# Side-chain swaps in a minibinder for UPF0349 protein GIW82_12230

Target, UPF0349 protein GIW82_12230 from Bacilli (possibly one domain of it): MNPIVEFCISNLANGAQSCFEELEKDPSLDVLEYGCLSYCSTCAETLFALVNGEIVEAETPEELTRKIYEFIEENPLF

Starting design, a 94-residue minibinder: DHPISLEKVEKAAPLFRRMAENLKSRAERLIEEGRLVREAREVLREVEELEREMERLLREVYAAGGSEAAKRRFKERMIELFRRMRRNHRRLLQ

Predicted structure:
Amino acid sequence: MNPIVEFCISNLANGAQSCFEELEKDPSLDVLEYGCLSYCSTCAETLFALVNGEIVEAETPEELTRKIYEFIEENPLF
Amino acid sequence: DHPISLEKVEKAAPLFRRMAENLKSRAERLIEEGRLVREAREVLREVEELEREMERLLREVYAAGGSEAAKRRFKERMIELFRRMRRNHRRLLQ
Repeated sequence: MNPIVEFCISNLANGAQSCFEELEKDPSLDVLEYGCLSYCSTCAETLFALVNGEIVEAETPEELTRKIYEFIEENPLF
Repeated sequence: DHPISLEKVEKAAPLFRRMAENLKSRAERLIEEGRLVREAREVLREVEELEREMERLLREVYAAGGSEAAKRRFKERMIELFRRMRRNHRRLLQ
């Protein structure tokens, strides 16, 4: 089962867009975007995504991409 | 095919619920805007069915006391439910 990576549209606008675009190219990932993930205060302060329902945060899109792949390796959903 | 813990069952359910709610909200917005209305209504109905099935599977795990057979069935069925949810998400990306 593909890992599920979820992005908030507001956070994409704040700087996570390049991470989103890179992950979308990976056929082993199910990458989704939503209008709001109920992390509005986090969205204003850091870049983030949810990976299998768990939050992953970073200060740059490159760091976010790296942390997402590390998290996937350590935390499969099934 | 390895066993699934109750902890993972309990993580998968809220993830699926959030995906369903977000997709229903998108479908409802498209209907309100008059965009993809037929497709969005079909997606809304299918997502509601997927939610009901997931909730039933979850209840079955607890009714069986978290038995290995029930957790295995939950995992196998949820993999298909997640695939159907993803397919419905793609239907609304136009």

The site spans several strands of the target and the loops beside them. It offers hydrophobic surface at Met1, Ile4, Leu32, Tyr34, Leu77 and Phe78, along with acidic side chains that include Glu6, Asp30 and Glu54. The binder faces it mainly with helices 1 and 3. All structures and effects described here are computed, not measured, and rest on how a structure prediction rates the interface.

## The strands and the Phe78 loop

The first design combines p.Leu15Lys, p.Arg18Trp and p.Met19Tyr in helix 1. In the starting binder, Leu15 rests against the target's Asn52 and Leu77, Arg18 forms a salt bridge with its Glu6, and Met19 touches its Ile4. Predicted affinity falls sharply, and the binder cannot be placed with confidence. The swaps put a charge at a partly hydrophobic contact, remove an ion pair and add two bulky rings, any of which could be responsible.

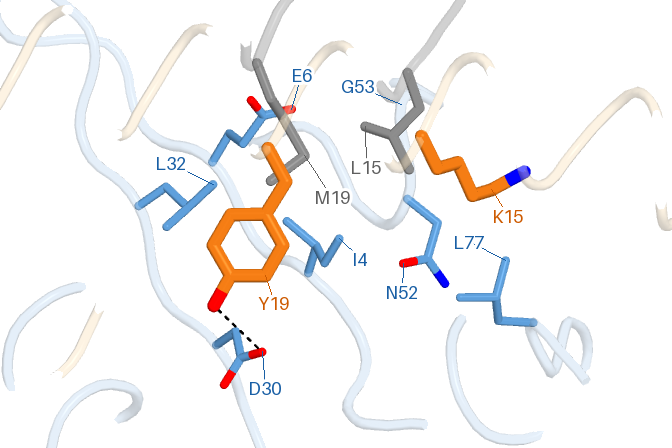
Binder swaps p.Leu15Lys and p.Met19Tyr, with old side chains in gray, new ones in orange, and target residues including Ile4, Asn52 and Leu77 in blue. Here and below, any dashes link polar atoms that lie close in one sampled model; some don't hold up in repeat predictions, and the text doesn't count them.

Again from the starting design, p.Ala12Val in helix 1 is paired with p.Phe82Met in helix 3. Ala12 touches the target's Phe78, while Phe82 sits among its Met1, Ile4, Leu77 and Phe78. Computed binding is essentially unchanged, and the swaps are not kept. Val12 still meets Phe78, and Met82 keeps the ring's partners except Leu77. The binder's His89 also loses touch with target Leu32. This patch seems to accept modest changes of shape when the side chains stay hydrophobic.

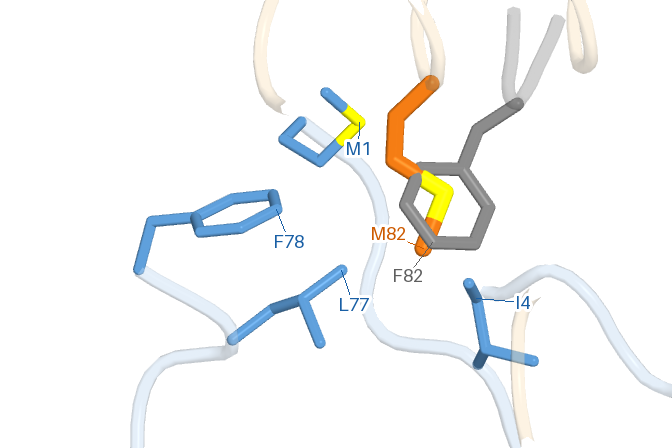
Binder swap p.Phe82Met among target Met1, Ile4, Leu77 and Phe78.

Another design carries p.Arg18Lys and p.Met19Val in helix 1, with p.Lys75Glu in helix 3. The original residues meet the target's Glu6, Ile4 and Phe78, respectively. The result is a large predicted loss, with no reliable binding position to inspect. Lysine keeps the positive charge but lacks arginine's reach and forked hydrogen-bonding group, and valine is shorter than methionine. Glutamate may also be unwelcome near an acidic target, though these effects cannot be separated.

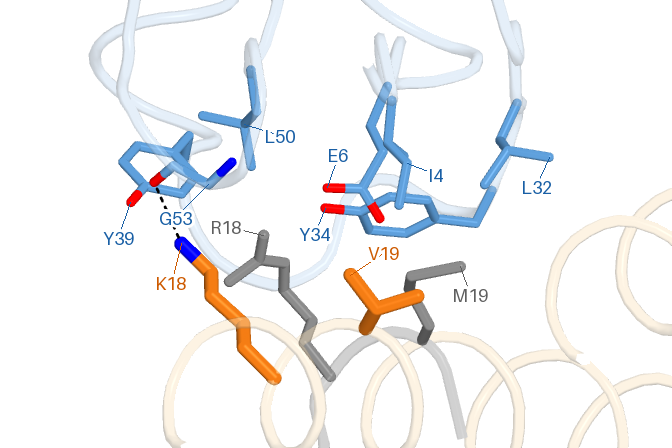
Binder swaps p.Arg18Lys and p.Met19Val near target Ile4, Glu6, Leu32 and Tyr34.

The swaps p.Arg18His and p.His89Lys alter the salt bridge to target Glu6 and a helix 3 residue that lies against target Leu32. This design is expected to be a weaker binder than the starting one, though the drop is less severe than the earlier losses. Its position on the target is uncertain. Histidine is short and mostly uncharged at neutral pH, so it is probably a poor partner for Glu6, and Lys89 may contribute too.

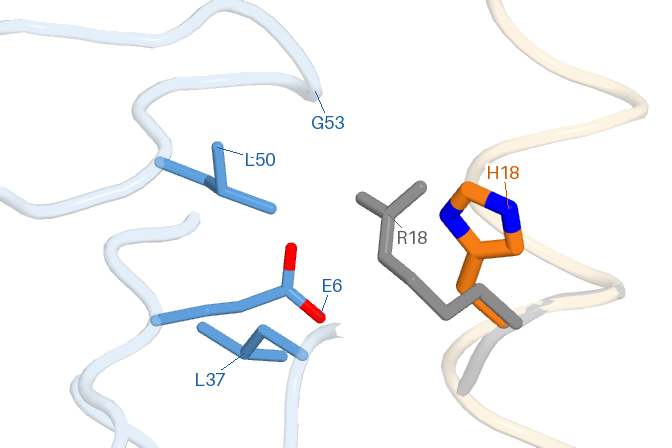
Binder swap p.Arg18His, overlaid on the earlier design's pose, with target Glu6, Leu37, Leu50 and Gly53.

Hydrophobic side chains replace polar ones in p.Arg18Leu, p.Asn22Met and p.His89Ile. Before the swaps, Arg18 pairs with target Glu6, Asn22 in helix 1 lies against target Tyr34, and His89 meets target Leu32. Computed binding goes down steeply, and the prediction settles on no clear arrangement. Leucine cannot form a salt bridge, and the added hydrophobic surface apparently does not make up for the polar groups removed.

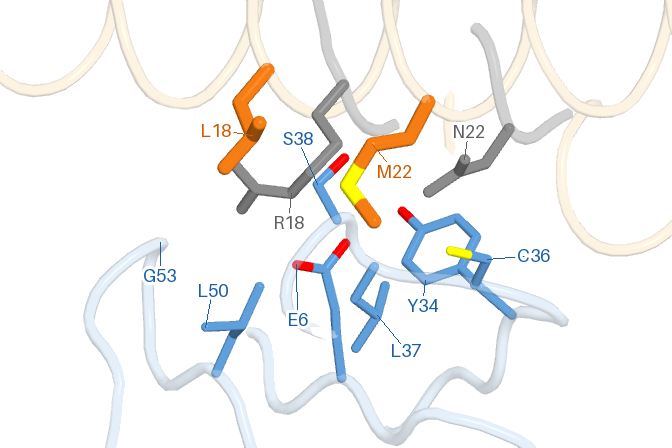
Binder swaps p.Asn22Met and p.Arg18Leu beside target residues including Glu6, Tyr34 and Leu37.

Next, p.Ala12Glu accompanies p.Arg86Lys. Ala12 borders the target's Phe78, and Arg86 in helix 3 lies along its Asp30 and forms a salt bridge with it. Predicted affinity falls a long way, leaving no trustworthy contacts to examine. A carboxylate probably suits the aromatic ring less well than alanine or valine does, and lysine may not reproduce arginine's geometry at Asp30.

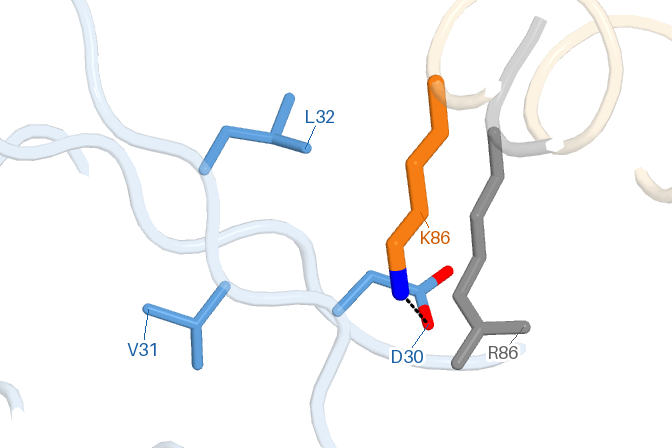
Binder swap p.Arg86Lys with target Asp30, Val31 and Leu32.

The swaps p.Lys8Leu, p.Asn22Phe and p.Ile79Trp span both helices. Lys8 in helix 1 hydrogen-bonds to the backbone of target Pro76, Asn22 touches target Tyr34, and Ile79 in helix 3 rests on target Met1 and Phe78. A large predicted loss follows, and the binder's placement is unresolved. The new aromatic rings may crowd their neighbours, while leucine gives up a hydrogen bond.

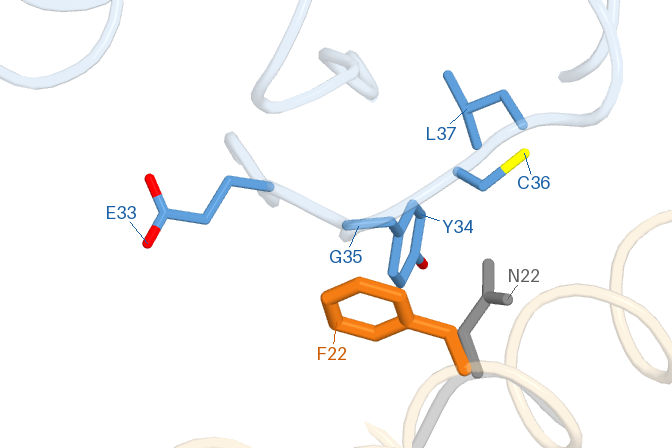
Binder swap p.Asn22Phe, superimposed on the earlier design's pose, beside target Glu33 through Leu37.

A further design joins p.Arg18Leu, p.Phe82Gly and p.His89Glu. On the target, the old residues engage Glu6, the hydrophobic cluster around Ile4 and Phe78, and Leu32, in that order. It is expected to be a much weaker binder, and no dependable complex emerges. Beyond the missing salt bridge, glycine would leave empty the space that phenylalanine or methionine fills, and it tends to destabilize helices.

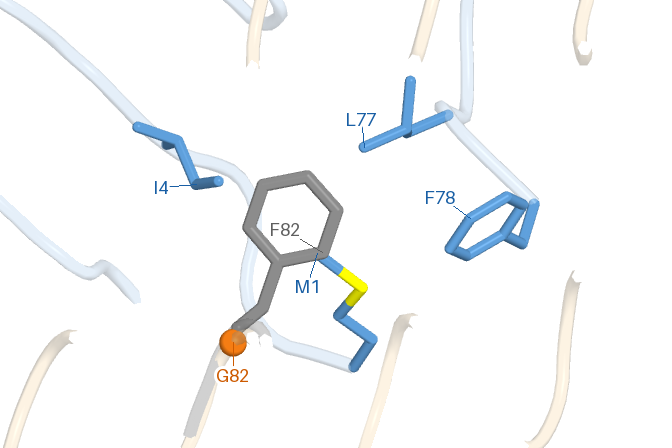
Binder swap p.Phe82Gly, laid onto the earlier design's pose, with target Met1, Ile4, Leu77 and Phe78.

With p.Lys8Leu, p.Leu15His and p.Lys75Tyr, the changes surround the target's C-terminal loop. Lys8 bonds to the backbone of target Pro76, Leu15 contacts target Asn52 and Leu77, and Lys75 lies against target Phe78. Computed binding goes far down, and the new contacts cannot be read with confidence. A polar ring in place of Leu15 is one plausible cause, although either lysine swap could matter.

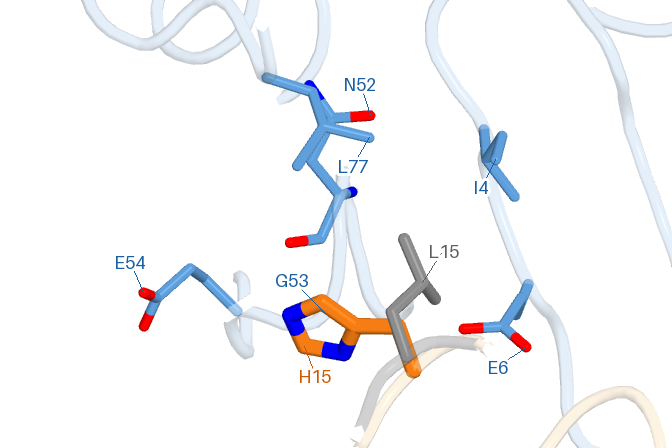
Binder swap p.Leu15His, overlaid on the earlier design's pose, near target Ile4, Asn52, Glu54 and Leu77.

The pair p.Ala12Trp and p.Asn22Val changes the helix 1 residues that touch target Phe78 and Tyr34, respectively. Predicted affinity falls heavily, with no well-defined docking. Tryptophan may be too large for a space that accepts alanine and valine, and a branched valine at position 22 may suit the helix or Tyr34 poorly. The starting sequence is still the best design so far.

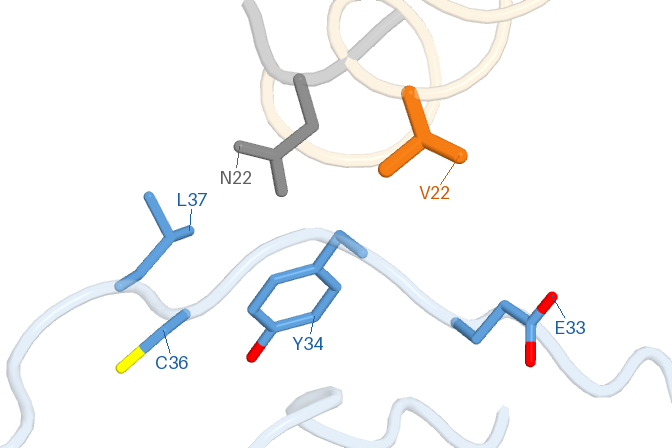
Binder swap p.Asn22Val with target Glu33, Tyr34, Cys36 and Leu37.

## The interface margin and the Glu6 contact

The swaps p.Leu23His in helix 1 and p.Arg73His in helix 3 replace residues that have no consistent contact with the target. Predicted affinity rises sharply, making this the best design so far, and both swaps are carried forward. His23 now rests against target Leu32, while His73 finds no regular partner. The binder's Arg86 also gains a contact with target Asn2 and a hydrogen bond to the backbone of target Pro27. The His23 ring may extend the interface along the strand and help seat the binder, but neither swap is tested alone.

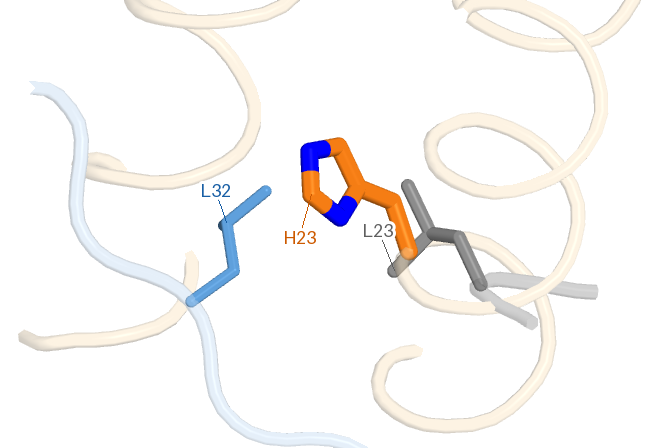
Binder swap p.Leu23His beside target Leu32.

On this new background come p.Arg18Asn and p.Phe82Leu. Here Arg18 both pairs with target Glu6 and leans on target Tyr34, and Phe82 still sits among the target's Met1, Ile4, Leu77 and Phe78. The predicted loss is large, and the binder has no convincing placement. Asparagine is neutral and probably too short for arginine's partners. Leucine may fill the cluster less well, though the earlier tolerance of methionine suggests that a ring is not essential.

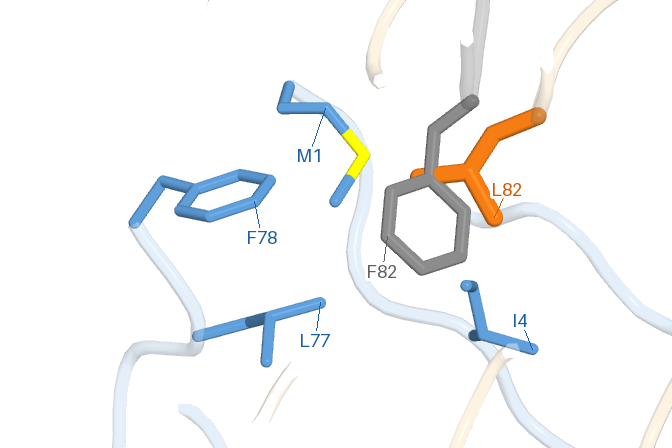
Binder swap p.Phe82Leu among target Met1, Ile4, Leu77 and Phe78.

Another design applies p.Arg18Gln and p.Glu33Ser to the best design so far. Arg18 engages target Glu6 and Tyr34, whereas the binder's Glu33, further along helix 1, makes no lasting contact. Computed binding goes down by a wide margin. Neither new residue holds a target contact, and packing is lost between binder Lys11, Leu15 and Met19 and target Glu54, Ile4 and Leu32, respectively. Since position 33 lies outside the contact surface, this is the clearest hint that Arg18 anchors helix 1.

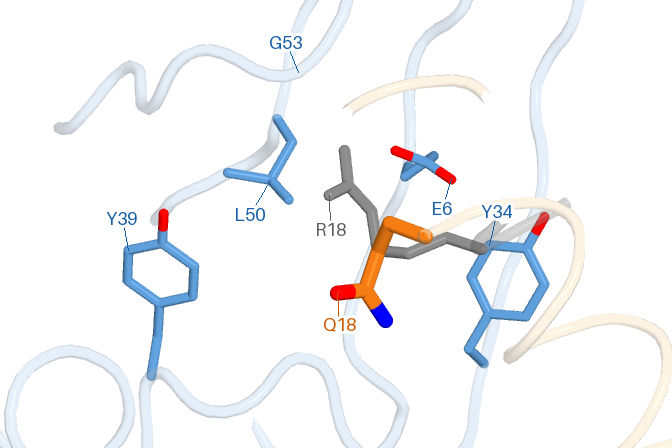
Binder swap p.Arg18Gln with target Glu6, Tyr34, Tyr39, Leu50 and Gly53.

The swaps p.Ser25Arg in helix 1 and p.Asn88His in helix 3 change residues with no regular target partner. The design is expected to be a far weaker binder. Neither replacement engages the target, yet other contacts shift. Binder His23 reaches target Tyr34, Ile79 reaches target Met1, and His89 hydrogen-bonds to the backbone of target Glu33. Meanwhile, binder Lys11, Leu15 and Arg18 lose their packing against target Glu54, Ile4 and Tyr34. Helix 1 may sit less well, but the contacts do not explain why these swaps would move it.

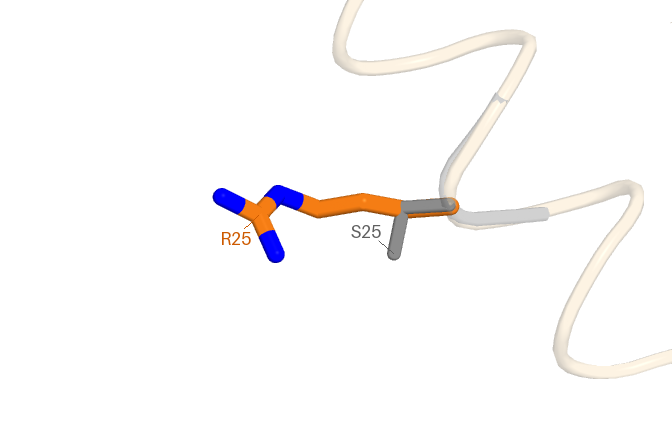
Binder swap p.Ser25Arg, with the old binder laid onto the new pose and no target residue near enough to draw.

## The Leu32 to Tyr34 strand and the target's termini

In the best design so far, Asn22 touches target Tyr34 and His89 touches target Leu32, and the next swaps are p.Asn22Lys and p.His89Tyr. They bring a large predicted loss. Lys22 keeps Tyr34 and bonds to the backbone of target Cys36. Tyr89 spreads over target Leu32, Glu33 and Tyr34, with a hydrogen bond to the Glu33 backbone. As in the preceding design, binder His23 and Ile79 gain contacts while Lys11, Leu15 and Arg18 lose packing. The repeated pattern suggests that extra contacts along this strand do not compensate for loosening that stretch of helix 1.

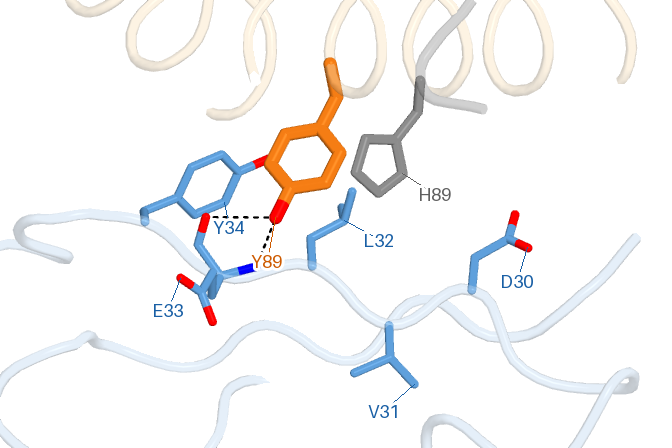
Binder swap p.His89Tyr alongside target Asp30 through Tyr34.

The swaps p.Lys8Val, p.Arg26Lys and p.Ile79Asn are made on the same background. Lys8 hydrogen-bonds to the backbone of target Pro76 and Leu77, Arg26 in helix 1 bonds to the backbone of target Glu33, and Ile79 touches target Phe78. Computed binding goes up, and all three swaps are kept. Val8 rests against target Leu77, and Lys26 retains the backbone bond while adding a salt bridge to target Glu33. Asn79 stays against Phe78 and hydrogen-bonds to the backbone of target Met1. Together, these interactions seem to outweigh the lost Lys8 bonds and the lost packing of binder Lys11, Ala12 and Phe82 against target Glu54, Phe78 and Leu77. No single swap can be credited.

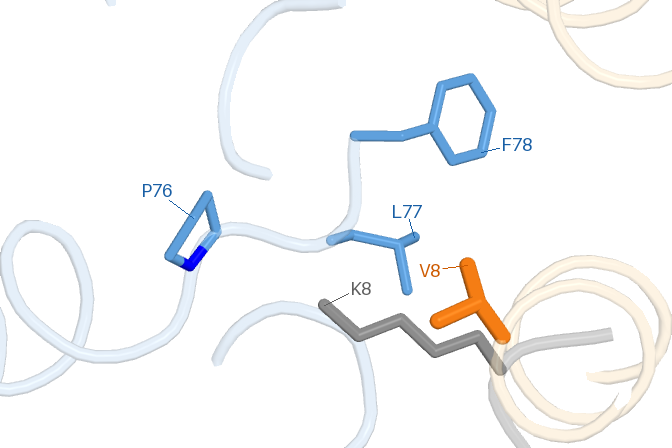
Binder swap p.Lys8Val with target Pro76, Leu77 and Phe78.

## The whole interface

The best design overall carries p.Lys8Val, p.Leu23His, p.Arg26Lys, p.Arg73His and p.Ile79Asn, for a large predicted gain over the start.

Its sequence: DHPISLEVVEKAAPLFRRMAENHKSKAERLIEEGRLVREAREVLREVEELEREMERLLREVYAAGGSEAAKRHFKERMNELFRRMRRNHRRLLQ

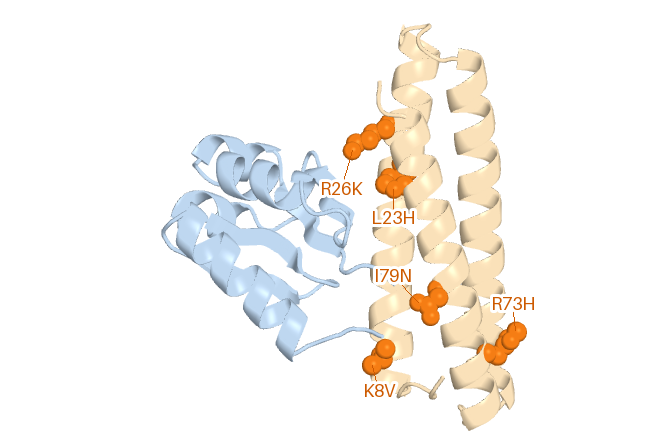
The whole final complex, with the target in pale blue, the binder in pale orange and the side chains that differ from the start as orange spheres.

The predictions favor a hydrophobic centre bordered by positive and polar side chains. In the centre, binder Leu15, Met19 and Phe82 cover target Ile4, while binder Ile4, Lys75, Met78, Asn79 and Phe82 surround target Phe78. Position 82 appears to need a sizeable hydrophobic residue, such as phenylalanine or methionine, and position 12 a small nonpolar one.

At the border, binder Lys11, Arg18 and Lys26 pair with target Glu54, Glu6 and Glu33, and binder Arg86 lies against target Asp30. Arginine at position 18 has the most support: every design that replaces it shows a predicted loss, even with lysine, although each also carries other swaps. Along the strand, the favored binder keeps Asn22 against target Tyr34 and histidines at 23 and 89 against target Leu32. Val8 and Asn79 suit the target's termini when introduced together with Lys26.

The predictions argue against charged or polar replacements at binder positions 12 and 15, bulky rings at 12, 22 and 79, and glycine at 82, all on the evidence of combined swaps. They also disfavor changes, even outside the contact surface, that add contacts elsewhere while loosening Leu15 and Arg18.